# Reading a minibinder interface, swap by swap

Our starting design is a helical minibinder of 93 residues, set against a PIN domain nuclease from Lentisphaerota.

Target sequence: MIILDTDICIELLRGNKQIIKKRSETEEPIGISFITVGELYYGAAKSVKPEYNTMLVEKFLLTALIFGSSCDSMKRFGQMKAELEKEGLRLADADLLVASIVQSASGTLVTGNTKHFSRIKALPVVNWLR

Starting binder: SKEERELYFRIFLILISNRKELERMLEKAKDKISEESKKEFIEFVDEMLEKYDDEDEELAEEFYEFIERNPEVKDVLEDYFDEKEEEFKERHR

Co-folded model of the target and the binder:
Amino acid sequence: MIILDTDICIELLRGNKQIIKKRSETEEPIGISFITVGELYYGAAKSVKPEYNTMLVEKFLLTALIFGSSCDSMKRFGQMKAELEKEGLRLADADLLVASIVQSASGTLVTGNTKHFSRIKALPVVNWLR
Amino acid sequence: SKEERELYFRIFLILISNRKELERMLEKAKDKISEESKKEFIEFVDEMLEKYDDEDEELAEEFYEFIERNPEVKDVLEDYFDEKEEEFKERHR
């Protein structure tokens, strides 16, 4: 299971050649978290072409596998947050929610921010932008 | 319009780059499309993904020409998005 972070989805929606190619080469199921859905709509609303970009997001979501939260993913979220705090580390709750959903799905997170997520133990992370 | 054509081409690229979803679409449509048309579509998809570049008005025109020549494929794509829109409405009534 491959789950795309928001920055990767933005590049996909822009038609980034490398992201299109990496996605086409992937045989595993590809999805996104519901956190990314909210972030994509926010980015579209803030953009210079909000009507166009909102429509692009809407059409993309029709073809997307979307992962919500569960009791298991929320248990993982709480455990991650507590563990990071013990180590004096800090991540935004949105990032922890994404990471917990990926872990609960036994997936791999695709993001341009690999060092950001490397703080989370037992989370497979790859970067399609490099 | 030009913007609508660009948007639909962008969505097409996104769909075909998700191999599993493309396969689901074609399997659901197996009674609506001949094996010959399906083979032509798969070959076209593979060619598009190989040739794709970030500046692709020319490939967008190739896409629209292919769709016009292949009405079975056009119908499959339209039915797919219509069905997905109905499924979305049912989940969010």

The binder's first helix lays Leu7, Ile11 and Ile14 across a hydrophobic patch that includes the target's Leu12, Leu13, Leu56 and Phe60. Its third helix and the following loop reach the stretch around target Lys17, while its fifth helix rests on target Lys59, Leu62 and Thr63.

Every structure and outcome here is computed, and none has been confirmed by experiment. Each step makes two swaps in the running best and is compared with it.

## 1. R19L and K84Y

We begin with binder Arg19, which grazes target Thr26, and binder Lys84, which rests on target Leu62. Computed binding goes down sharply. The pose shifts, Tyr84 meets target Lys59 instead, and the first helix loses hydrogen bonds to target Leu13 and Arg23. The damage probably extends beyond the swapped sites.

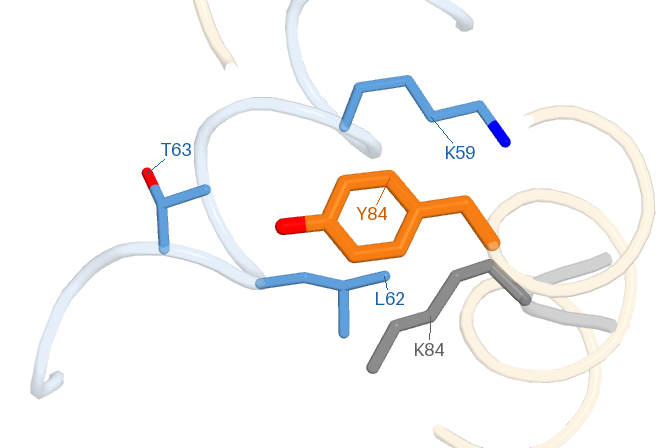
K84Y near target Lys59, Leu62 and Thr63, with the old binder laid onto the new pose, the old side chain gray, the new one orange and target residues blue. Each close-up shows one of several predicted models, with close polar atoms joined by dashes; the text follows the consensus of the predictions, so the two can differ.

## 2. L15M and Y80F

Both old residues face target Thr63, Leu15 lightly and Tyr80 closely. The pair is predicted to weaken binding greatly. Neither replacement keeps a steady contact, and binder Phe81 also leaves that threonine. Even conservative swaps seem able to disturb this fit.

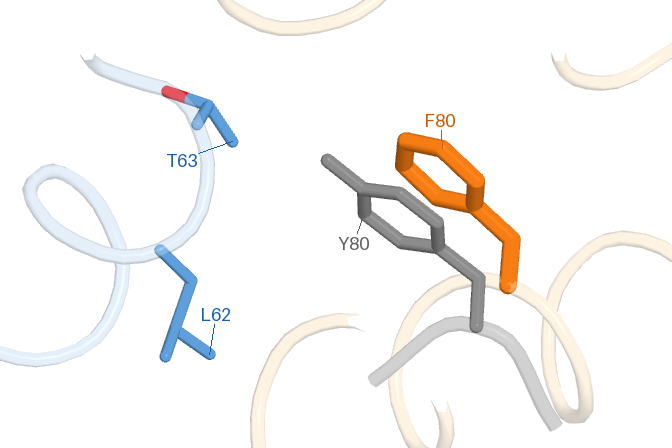
Y80F near target Leu62 and Thr63.

## 3. D54Q and F81N

Binder Asp54 hydrogen-bonds to the backbone of target Lys17, and binder Phe81 leans on target Thr63. These swaps are expected to hurt badly. The model cannot place the variant reliably, leaving no contacts to interpret, though trading a large ring for a small amide could cost packing.

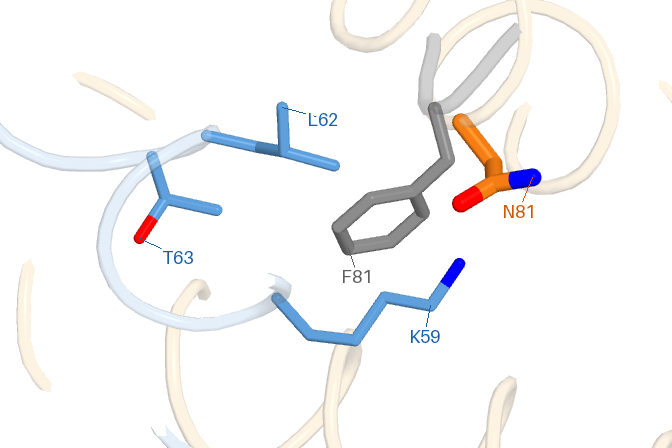
F81N, laid onto the earlier design's pose, near target Lys59, Leu62 and Thr63.

## 4. S17T and F81I

Binder Ser17 hydrogen-bonds to target Arg23 and pairs backbones with target Ser24, while Phe81 sits on target Thr63. Computed binding goes far down. Thr17 loses both bonds, and Ile81 only brushes target Lys59. Both newcomers branch close to the backbone, which may fit these sites poorly.

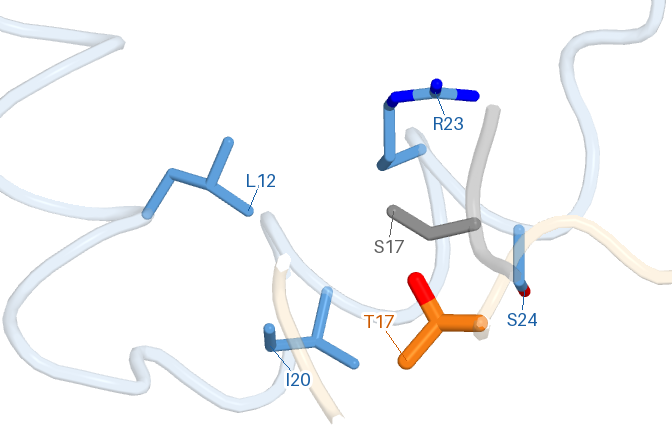
S17T near target Leu12, Ile20, Arg23 and Ser24.

## 5. Y52K and E85F

The binder's Tyr52 covers target Gly15, Lys17 and Ile20, and hydrogen-bonds to the glycine's backbone. Its Glu85 forms a salt bridge with target Lys59. Replacing both is predicted to weaken binding severely. Lys52 hardly reaches the target, and Phe85 keeps contact with target Leu62 but cannot form the bridge. Either loss could account for the drop.

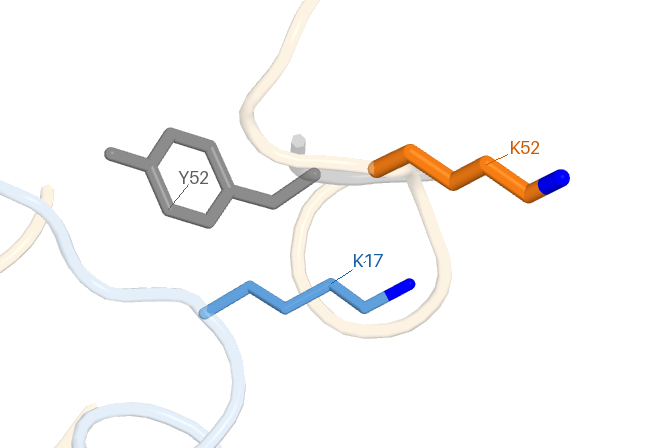
Y52K near target Lys17, with the old binder laid onto the new pose.

## 6. E6R and E21P

These binder glutamates are peripheral, Glu6 skimming the target's Tyr52 and Glu21 its Thr63. The swaps are expected to hurt a great deal. No trustworthy pose emerges, and such light contacts explain little. Proline may disrupt the second helix, although the charge reversal could also contribute.

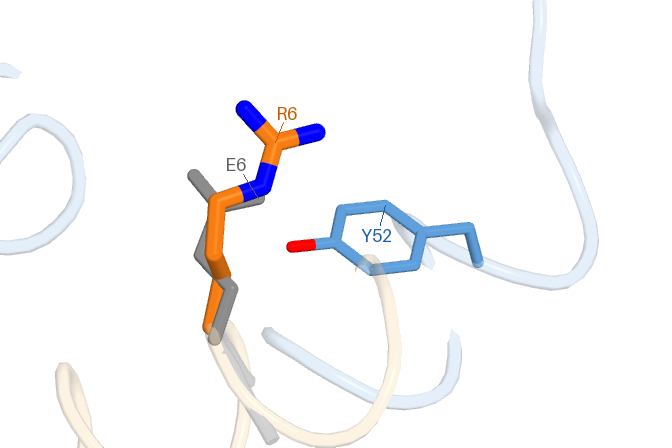
E6R near target Tyr52.

## 7. R10W and Y52D

Binder Arg10 hydrogen-bonds to the backbone of target Leu13 and Arg14 and lies against target Gly15 and Leu56. Binder Tyr52 holds the neighboring patch. Computed binding goes down steeply. Trp10 retains only the glycine contact, and Asp52 just grazes target Lys17. Two adjacent footholds are largely gone, which probably outweighs a new salt bridge from binder Asp56 to that lysine.

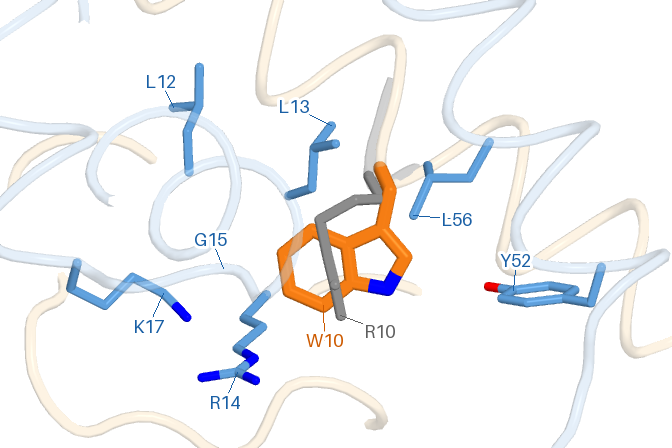
R10W near target Leu13, Arg14, Gly15 and Leu56.

## 8. L15Q and D53Q

Binder Leu15 lightly touches target Thr63, as binder Asp53 does target Lys17. Two glutamines here are predicted to weaken binding substantially. Gln15 gains a hydrogen bond to the threonine, but the pose moves, and contacts with target Arg14, Gly15 and Pro29 drop away. A new bond apparently cannot pay for that wider rearrangement.

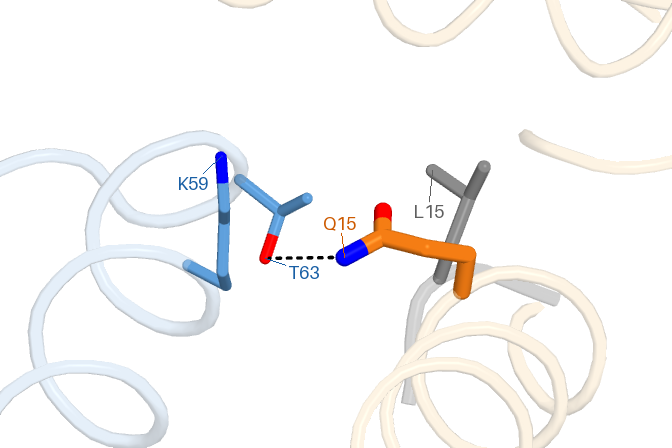
L15Q near target Lys59 and Thr63.

## 9. S17E and N18Y

Binder Ser17 bonds to target Arg23 and Ser24, and Asn18 lies against the same arginine. Enlarging both is expected to hurt considerably. The binder's placement becomes uncertain. Glutamate might seem a natural partner for arginine, but where the backbones come this close there may be little room.

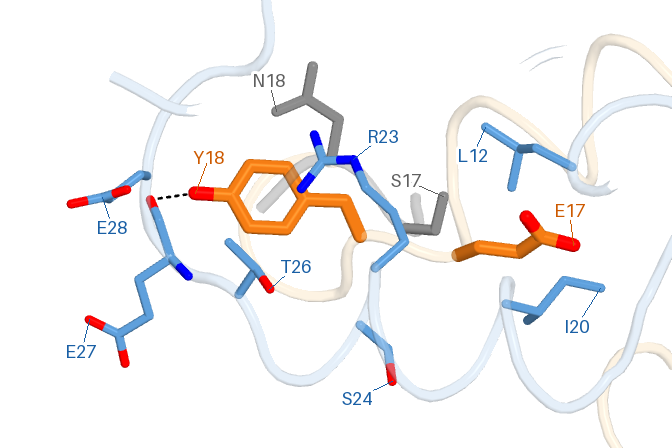
S17E and N18Y near target Arg23, Ser24, Thr26 and Glu27.

## 10. M48I and E90R

Neither Met48, in the binder's third helix, nor Glu90, in its fifth, has a steady target contact. Computed binding goes up, and this variant becomes the running best. The new residues make no steady contact either, so the interface offers no direct explanation. Internal packing or overall charge might be involved.

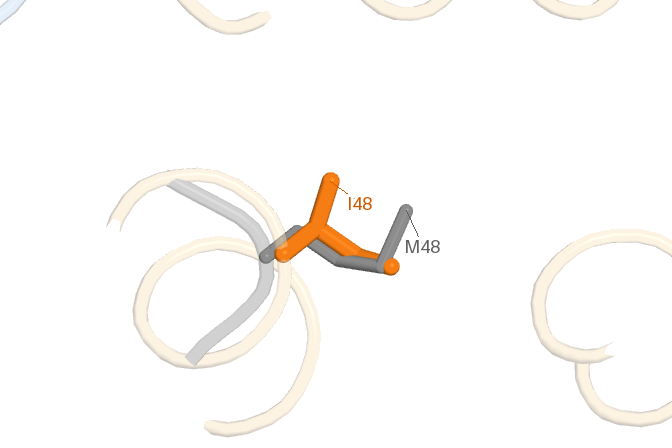
M48I, with no target residue close enough to draw.

## 11. L26F and K89E

With M48I and E90R carried forward, we turn to binder Leu26 and Lys89, also without steady target contacts. These swaps are predicted to weaken binding, and the running best stays. Both replacements remain off the interface, so any effect is presumably indirect.

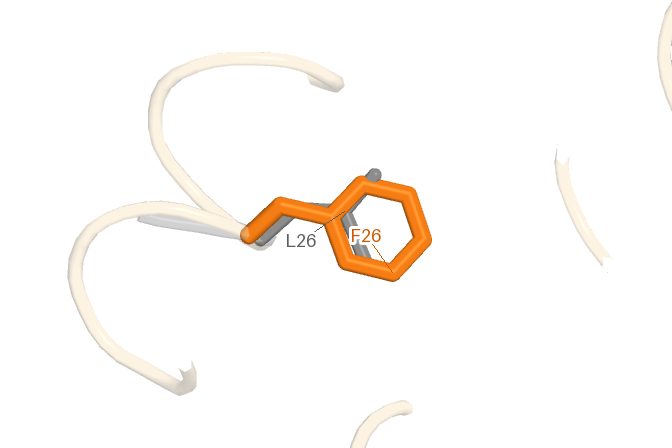
L26F, with no target residue close enough to draw.

## 12. Y52G and D54E

Binder Tyr52 spans target Gly15, Lys17 and Ile20, while Asp54 bonds to and rests against that lysine. Computed binding goes down heavily. Glu54 still reaches the lysine through its own backbone, but Gly52 barely makes contact. The missing ring is the likelier cause, consistent with steps 5 and 7.

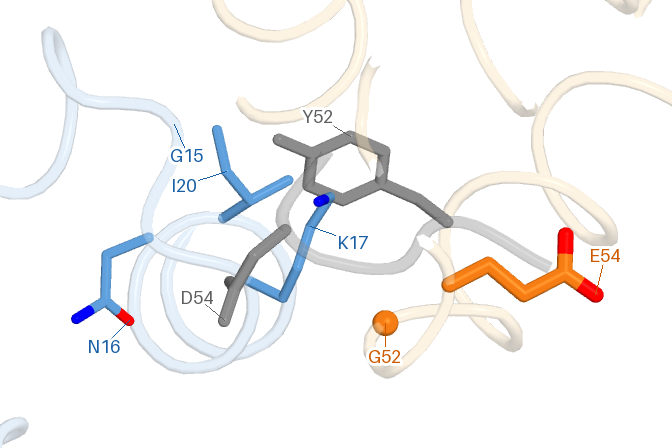
Y52G and D54E near target Gly15, Asn16, Lys17 and Ile20.

## 13. R10K and I14R

Binder Arg10 bonds to the backbone of target Leu13 and Arg14, and binder Ile14 nestles against target Leu12, Leu13 and Phe60. This pair is expected to hurt severely. The prediction settles on no dependable pose. Pushing a charged arginine into that hydrophobic patch is a plausible cause, though Lys10 may share the blame.

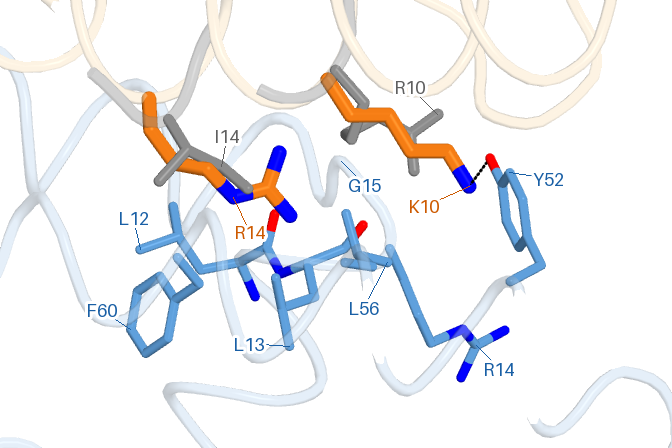
I14R and R10K near target Leu12, Leu13, Leu56 and Phe60.

## 14. E3Y and K84F

Binder Glu3 forms a salt bridge with target Lys49 and touches the target's Tyr52, while binder Lys84 lies along target Leu62. The swaps are predicted to weaken binding markedly. Tyr3 meets the lysine without a charge to pair with it. Phe84 moves to target Lys59, and the first helix loses the same hydrogen bonds as in step 1, suggesting that rings at binder position 84 unsettle the fit.

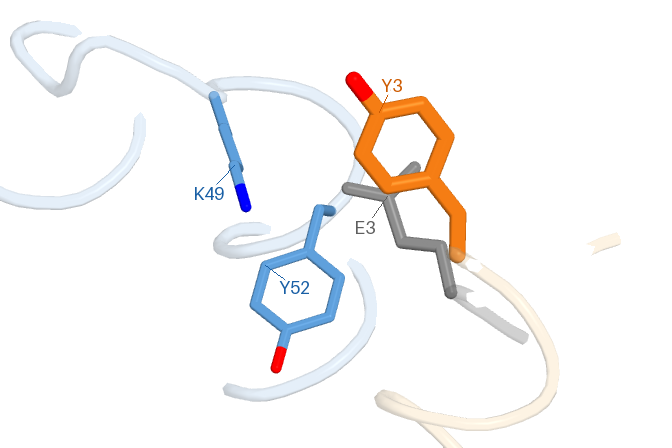
E3Y near target Lys49 and Tyr52.

## 15. R10L and D54Y

Both old residues hydrogen-bond to the target's backbone, binder Arg10 at Leu13 and Arg14, and binder Asp54 at Lys17. Computed binding goes up, giving a new running best. Those bonds disappear, and Tyr54 only skims the lysine. But Leu10 settles against target Leu13 and Leu56, and binder Ile11 gains contact with the latter. Better hydrophobic packing may be responsible, though neither swap is tested alone.

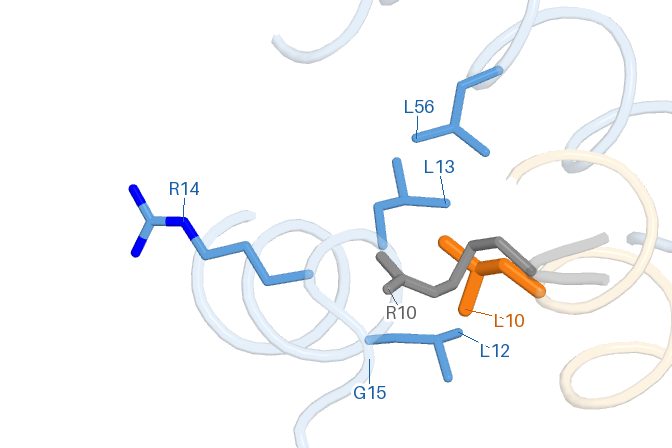
R10L near target Leu12, Leu13, Gly15 and Leu56.

## 16. L10Q and K51V

The running best now also carries R10L and D54Y. Its Leu10 rests on target Leu13 and Leu56, while its Lys51 has no steady partner. Changing both is expected to hurt greatly. Gln10 makes only glancing contacts, Val51 brushes target Lys17, and binder Ile11 and Ile14 lose packing. A polar amide probably suits this leucine patch poorly.

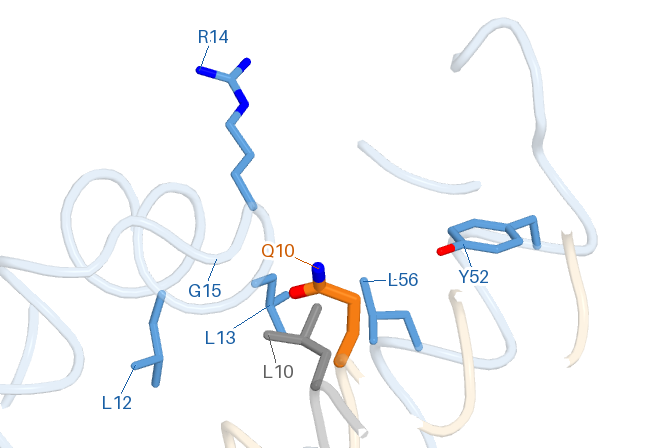
L10Q near target Leu12, Leu13, Tyr52 and Leu56.

## What this target wants from a binder

The best design overall comes from step 15 and carries R10L, M48I, D54Y and E90R. Its interface is confidently modelled, and it is predicted to bind more strongly than the start.

Final binder: SKEERELYFLIFLILISNRKELERMLEKAKDKISEESKKEFIEFVDEILEKYDYEDEELAEEFYEFIERNPEVKDVLEDYFDEKEEEFKRRHR

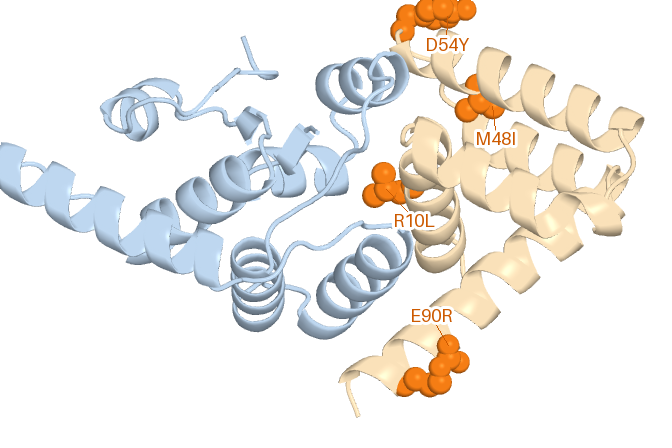
The whole final complex, with the target pale blue, the binder pale orange and side chains that differ from the start as orange spheres.

Because swaps come in pairs, advice on any single position is an inference. The predictions favor aliphatic side chains at binder positions 7, 10, 11 and 14, covering target Leu12, Leu13, Leu56 and Phe60. They favor a small serine at binder position 17 beside target Arg23 and Ser24, and tyrosine at binder position 52 over target Gly15 and Ile20.

Around that core, the favored binder keeps Tyr80 and Phe81 on target Thr63, and Lys84 and Phe88 on target Leu62. Its Glu3 and Glu85 pair with target Lys49 and Lys59, respectively. The hydrogen bonds of binder Arg10 and Asp54 appear dispensable.

On the binder, the predictions argue against charge at 14, glutamine or tryptophan at 10, extra bulk at 17, rings at 84, proline in the second helix, and giving up the rings at 52 and 81.